The site on this DUF4177 domain-containing protein from Chloroflexota posed a problem of mixed chemistry. A loop bearing large hydrophobic side chains lay beside a largely polar, acidic helix, with lysines close by. A binder had to cover the nonpolar surface while offering partners to the polar groups it shielded from water. All structures and binding changes described here were computed from predicted interfaces, not measured.

Target sequence: MAEELTKWEYRVLTIGSIFGTKDENIQATLNEWGEEGWEATHVYTPEGSGKVTLVARRPMTDRARRLRSMPRSVIGD

Starting 83-residue minibinder: HVRLRRAEFDPATLTLRLTYDRGGAPVEVVITILRANPERDRYDIRVVMRDANGREIVEEIPNVSLEDIREILEAIVRRLAAQ

Structure prediction before any mutation:
């Protein structure tokens, strides 16, 4: 049995300023992304930069989207 | 040593222009809202300020709250006072 490979969509954003980044703003960003289905995979900050780069991904489920579209369209809903 | 002299807001461009007096010389800070999500209190802003040598510094700061913007302004004022 062959399994279909999961395809990933990625998002990258650097937050903060030369004045720094608050933990609350990191959390707010991650929670907003989580509501859209994003999972954070990497976080980094160069020492002394005051900024944080967030990397996230989410699965692309093209097959499930196509199947839902087709059956609903055929049924007339 | 640093006092706010004038604040002007242009709602058409979402731009706040602040003029401070530092030892008799005017210093300008400009903040523009690039993106707003008021339901979540999240804003993307651009800050433009000048350093002591007259060089323009531009900083784009994503996903901050209104309280964060106030704190960023306070940090800018502290930086201006140290020049």
């Amino acid at each position: 049995m062959a399994e279909e490979l999961t395809k990933w969509e990625y998002r990258v954003l650097t937050i903060g300023s030369i004045f720094g980044t608050k933990d609350e703003n990191i959390q707010a960003t991650l929670n907003e992304w989580g509501e859209e289905g994003w999972e954070a995979t990497h976080v980094y900050t160069p020492e002394g930069s005051g900024k944080v780069t967030l990397v996230a991904r989410r699965p692309m489920t093209d097959r499930a989207r196509r199947l839902r579209s087709m059956p609903r369209s055929v049924i007339g809903d | 040593h640093v006092r706010l002299r004038r604040a002007e807001f242009d709602p058409a461009t979402l731009t706040l222009r602040l003029t401070y007096d530092r030892g008799g010389a005017p210093v300008e800070v400009v903040i523009t809202i690039l993106r707003a999500n008021p339901e979540r209190d999240r804003y993307d802003i651009r800050v433009v300020m000048r350093d002591a040598n007259g060089r323009e510094i531009v900083e784009e700061i994503p996903n901050v709250s209104l309280e964060d913007i106030r704190e960023i302004l306070e940090a800018i004022v502290r930086r201006l006072a140290a020049q």

Every edit was made to the binder, and each design was built on and compared with the best so far, the incumbent.

## Design 1: N63A and R79E

Binder N63, on strand 5, hydrogen-bonded to target T29, while R79, on helix 1, grazed target I18 and F19. With N63A and R79E in place, predicted binding fell. No reliable pose emerged. Alanine could not have kept the hydrogen bond, although the charge reversal may also have contributed.

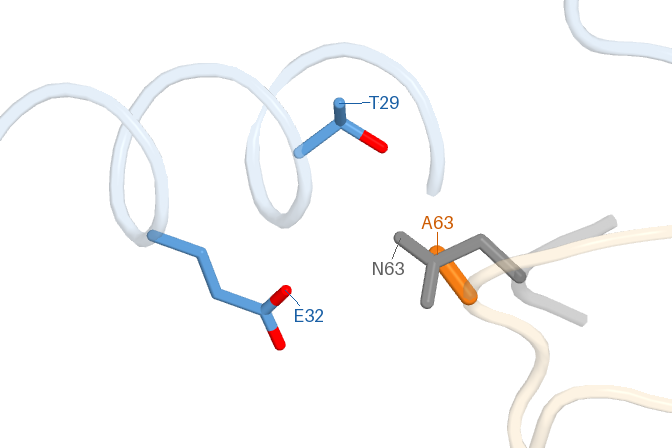
N63A near target T29 and E32, with the old side chain gray, the new one orange and target residues blue. In every panel, a dashed line is a polar contact in that particular model; the description keeps to bonds found in a majority of the models.

## Design 2: E59D

E59, on strand 5, lay against target I18 and formed a salt bridge with target K51. Were E59D adopted, the target was predicted to be held about equally tightly, so the incumbent stayed. Aspartate kept both interactions and hydrogen-bonded to the I18 backbone, but binder I72 left target F19, perhaps offsetting the gain.

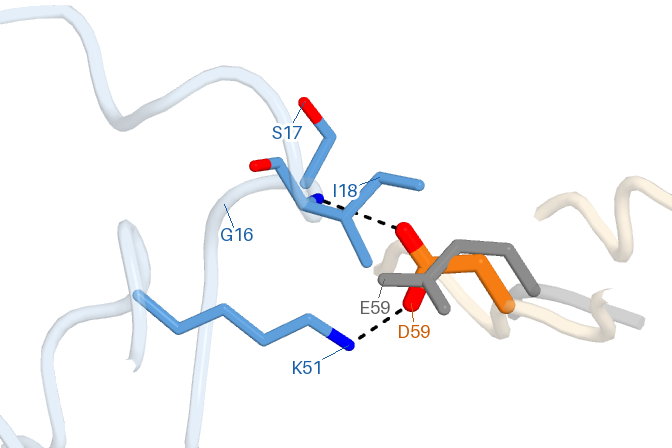
E59D with target G16, S17, I18 and K51.

## Design 3: D68Q and A75F

On helix 1, D68 paired with target K22 and hydrogen-bonded to target N25, while A75 rested against target F19. According to the prediction, D68Q and A75F made the binder worse at holding the target. The pose was uncertain. Both side chains grew, so crowding at either position was plausible.

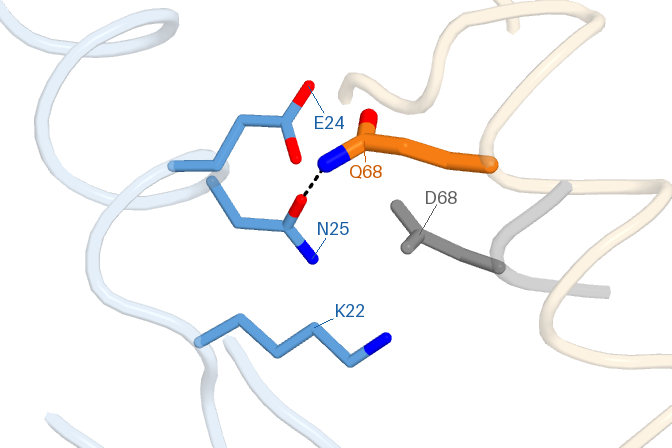
D68Q with target K22, E24 and N25.

## Design 4: R40K and I61S

The binder's loop residue R40 lay against target E32 and formed a salt bridge with E35; I61, on strand 5, packed against target S17. In the model, R40K and I61S seemed to hurt binding. No dependable complex formed. Lysine's shorter reach or serine's smaller packing surface could have been responsible.

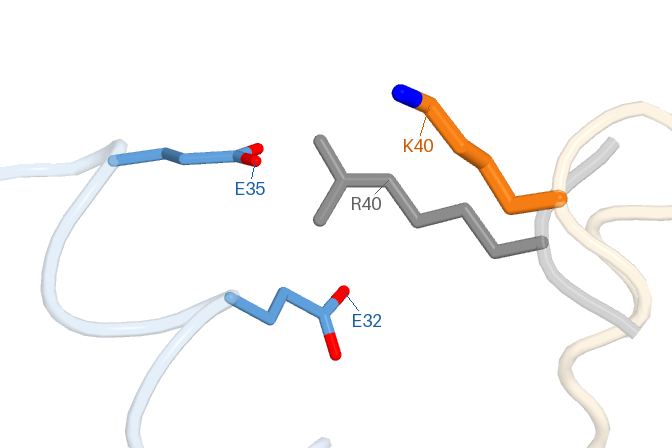
R40K with target E32 and E35.

## Design 5: N63E and I76F

N63 hydrogen-bonded to target T29, and I76, on helix 1, touched target F19. With N63E and I76F in place, computed binding dropped. The binder could not be placed reliably. Glutamate may have been repelled by target E32, or phenylalanine may have crowded F19.

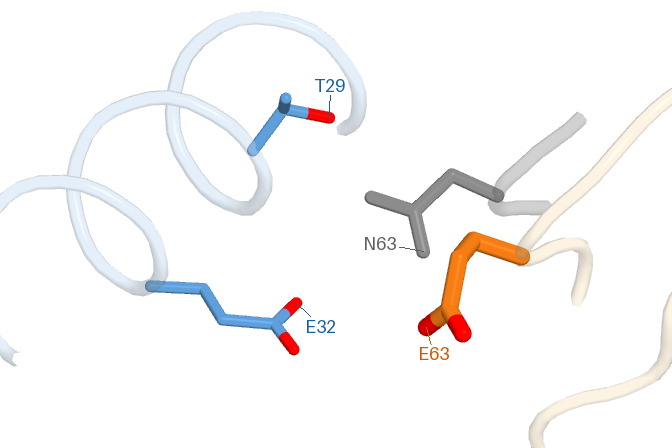
N63E with target T29 and E32.

## Design 6: D68T

D68 engaged target K22 through a salt bridge and N25 through a hydrogen bond. Were D68T adopted, the target was expected to be held far more tightly, and this design became the incumbent. Threonine only brushed target K22 and E24. The backbone of binder N63 now bonded to N25, while binder R42 lost its bond there and gained contact with target E32. Removing a negative charge near E24, without adding much bulk, may have outweighed the lost salt bridge.

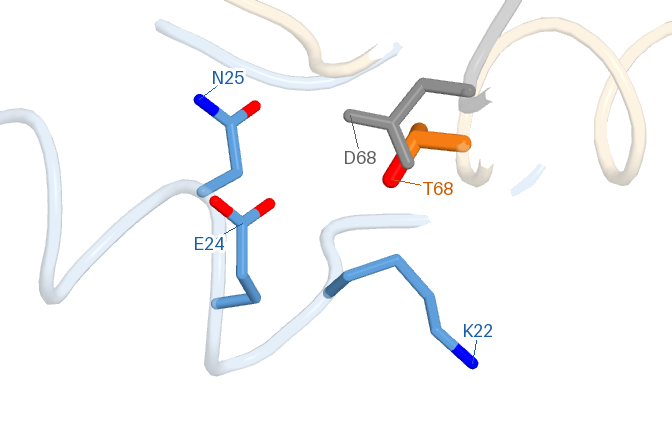
D68T with target K22, E24 and N25.

## Design 7: N63F and V64M

N63 now hydrogen-bonded to target T29 and E32, and through its backbone to N25; neighbouring V64 skimmed N25. According to the prediction, N63F and V64M made the binder far worse at holding the target. No credible pose was found. Larger nonpolar side chains probably suited this polar helix face poorly.

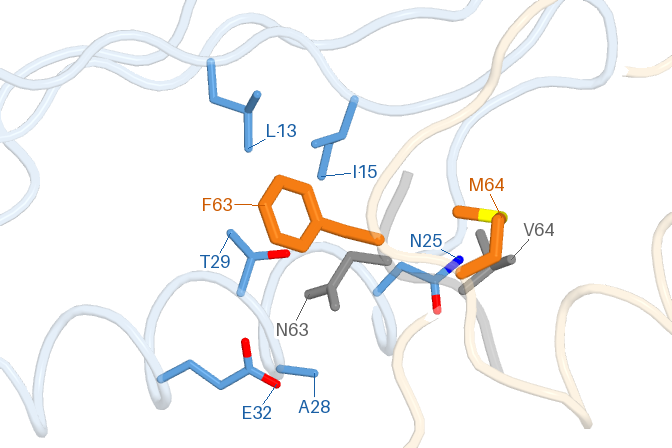
N63F and V64M with target residues including N25, T29 and E32.

## Design 8: A75E

A75 sat against target F19. In the model, A75E seemed to matter little for binding, and it was not retained. Glutamate still touched F19, presumably through its methylene groups. The backbone of binder P62 gained a hydrogen bond to target N25, and binder S65 bonded to E24, but I72 lost contact with F19.

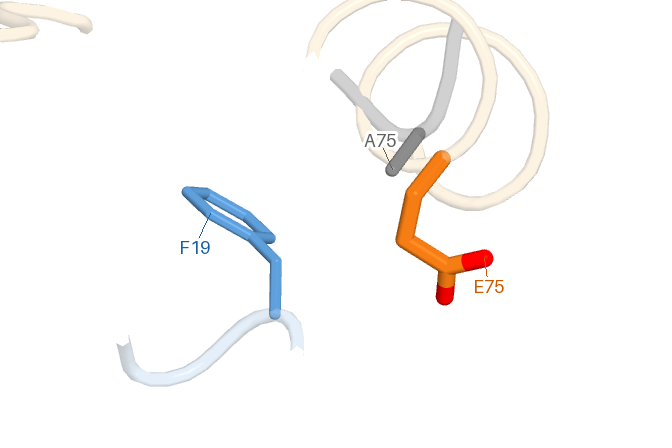
A75E with target F19.

## Design 9: V48A

V48, on strand 4, had no persistent contact with the target. With V48A in place, predicted binding declined. Alanine made no lasting contact either. Binder I61, P62 and S65 gained interactions while I72 left target F19, changes that did not explain the result. Valine may have supported the binder's own fold.

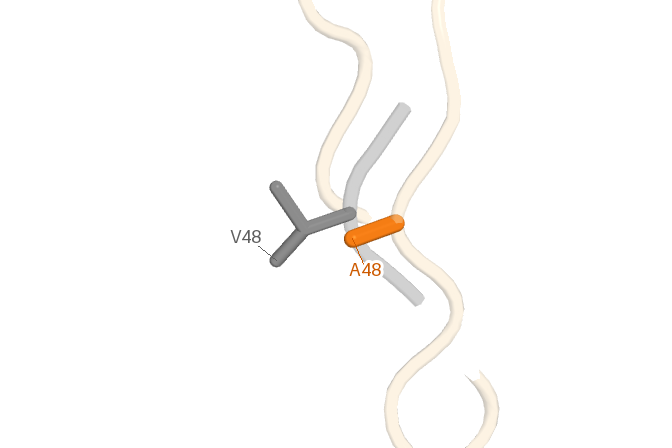
V48A, with no target residue close enough to be drawn.

## Design 10: E59D and A75E

E59 touched target I18, bonded to its backbone and paired with K51, while A75 met target F19. Were E59D and A75E adopted together, the target was predicted to be held more tightly, and both were carried forward. D59 kept the glutamate's interactions and added packing and a hydrogen bond at target S17; E75 only grazed F19. The backbones of binder E60 and P62 bonded to target K51 and N25 respectively, and I61 met G16, although E71 lost its salt bridge to K22 and I72 left F19.

The shorter acid may have drawn strand 5 closer to the target loop. Each edit had been neutral alone, though E59D was tested before T68 was present, so neither could take sole credit.

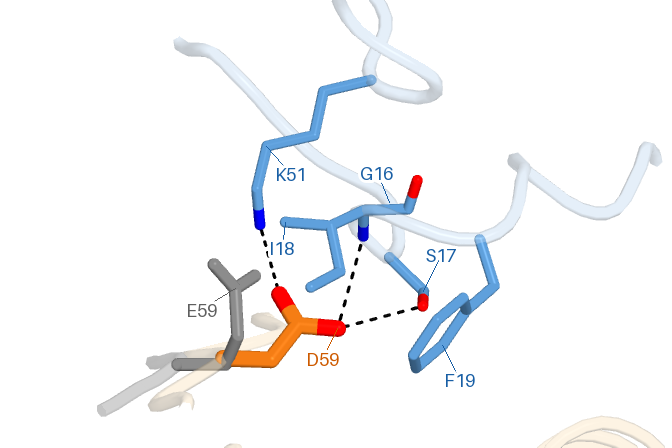
E59D with target residues including S17, I18 and K51.

## Design 11: M49Y, P62V, V64T and E74A

M49, on strand 4, touched target F19. On strand 5, P62 lay against target I15 and bonded to N25 through its backbone, and V64 packed against N25. E74, on helix 1, had no stable target contact. According to the prediction, M49Y, P62V, V64T and E74A made the binder better at holding the target, giving a new incumbent.

V62 covered both L13 and I15 of the target, whereas Y49 and T64 made only glancing contacts and A74 none that lasted. Binder R42 and T68 hydrogen-bonded to N25, and E71 regained K22. The R42 salt bridge to target E24 and backbone bonds from N63 and S65 were lost. Wider hydrophobic coverage by valine was a plausible cause, but no edit was isolated.

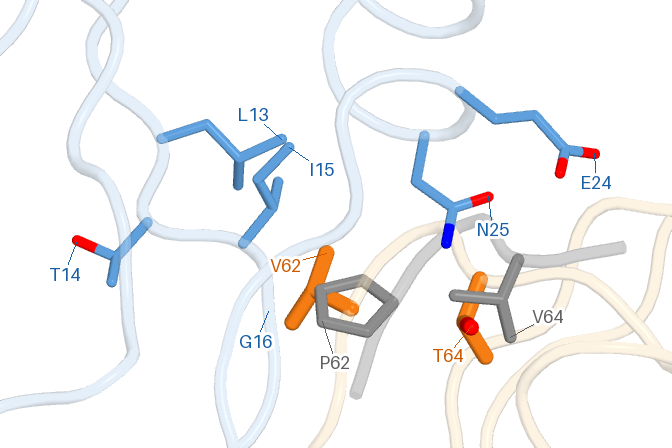
P62V and V64T with target residues including L13, I15 and N25.

## Design 12: N63L and T68Y

N63 hydrogen-bonded to target T29 and E32, while T68 lay against target K22 and bonded to N25. In the model, N63L and T68Y seemed to hurt binding severely. Leucine merely packed against T29. Tyrosine touched S17 and K22 and bonded to the target backbone at G20 and T21, while binder R42 traded its N25 bond for a salt bridge with E32. These gains apparently could not replace the hydrogen bonds lost along the target helix.

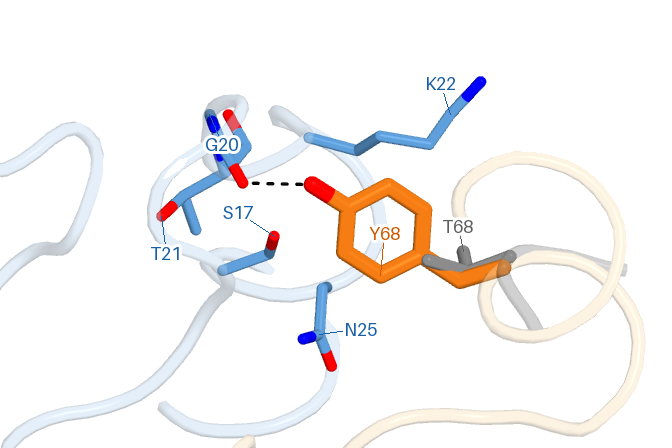
T68Y with target S17, G20, T21, K22 and N25.

## Design 13: N63E and T68I

The same binder pair linked the incumbent to the target, N63 at T29 and E32, and T68 at K22 and N25. With N63E and T68I in place, computed binding fell sharply. The pose was unresolved. Glutamate probably faced repulsion from E32, and isoleucine had no hydroxyl to offer N25.

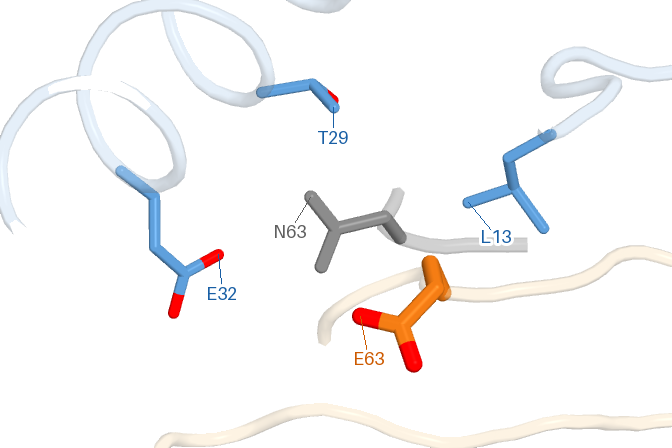
N63E with target L13, T29 and E32.

## Design 14: E67Q and T68G

E67, on helix 1, lay near the like charge of target E24, and T68 contacted target K22 and N25. Were E67Q and T68G adopted, the target was expected to be held far more weakly. No trustworthy pose remained. Glycine removed the threonine side chain and may have loosened the helix, masking any relief of repulsion by glutamine.

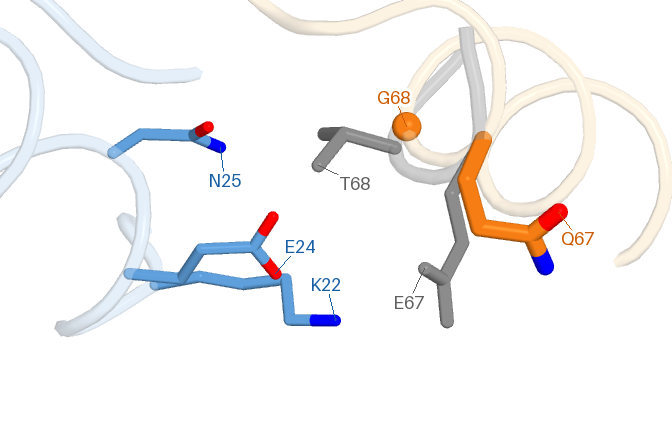
T68G and E67Q laid onto the earlier design's pose, with target K22, E24 and N25.

## Design 15: D59N

D59 packed against and hydrogen-bonded to target S17 and I18, and paired with K51. According to the prediction, D59N made the binder far worse at holding the target. The complex could not be modelled reliably. Because asparagine is almost the same size but neutral, the result pointed to a need for negative charge beside K51.

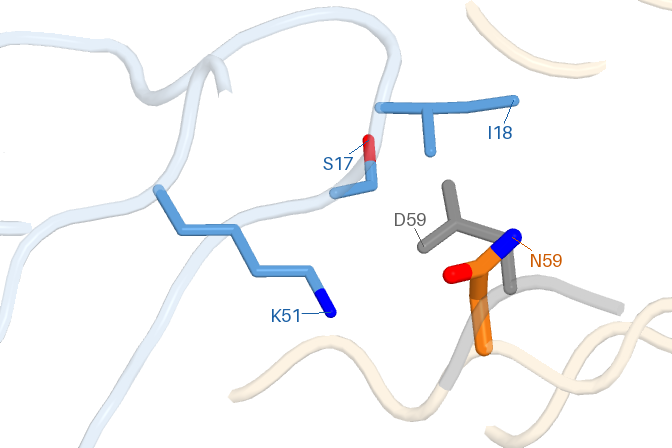
D59N with target S17, I18 and K51.

## Design 16: D59E, T64D, S65N and I76L

D59 engaged target S17, I18 and K51. On strand 5, T64 brushed target N25 and S65 brushed E24 and N25; I76 touched target F19. In the model, D59E, T64D, S65N and I76L seemed to hurt binding greatly. No convincing pose resulted. Glutamate had been tolerated at position 59 earlier, so a new acid near E24 or altered packing at F19 may have contributed.

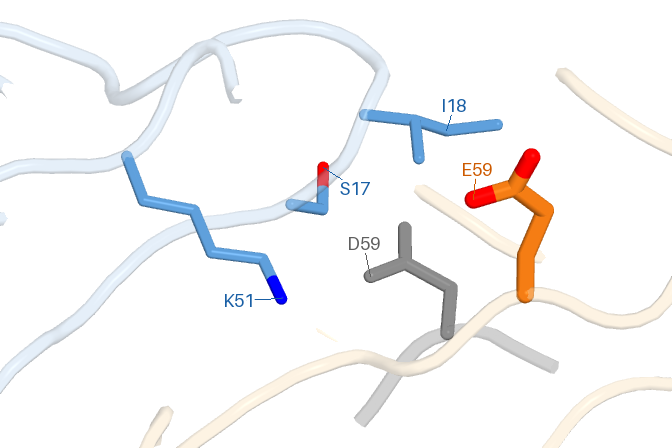
D59E with target S17, I18 and K51.

## What the target asked of a binder

Design 11 was the best overall, with a confidently modelled interface and predicted binding far above that of the start. It carried M49Y, E59D, P62V, V64T, D68T, E74A and A75E.

Final sequence: HVRLRRAEFDPATLTLRLTYDRGGAPVEVVITILRANPERDRYDIRVVYRDANGREIVDEIVNTSLETIREILAEIVRRLAAQ

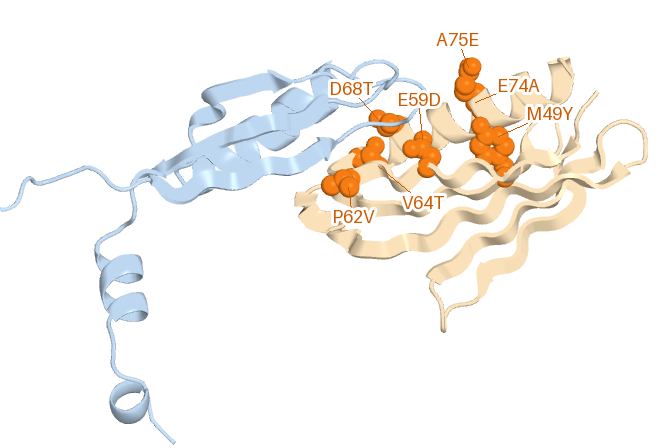
The whole final complex, with the target pale blue, the binder pale orange and side chains differing from the start as orange spheres.

The predictions favored an acid at binder position 59, aspartate in the best design, to meet target K51, S17 and I18. At 68 they favored small, neutral threonine beside K22 and N25. They also favored keeping N63 opposite T29 and E32: every replacement fared worse, though always alongside another edit.

Around these positions, the preferred design used nonpolar I61 against target S17, V62 over L13 and I15, and I72 and I76 around F19, flanked by E75 and R79. Binder R40 and E71 supplied complementary charges to target E35 and K22, and R42 bonded to N25.

The predictions argued against neutralizing position 59, returning aspartate to 68, or trimming V48 despite its lack of steady target contact. On the weaker evidence of combined edits, they also disfavored acidic or nonpolar residues at 63, and glycine or bulkier side chains at 68.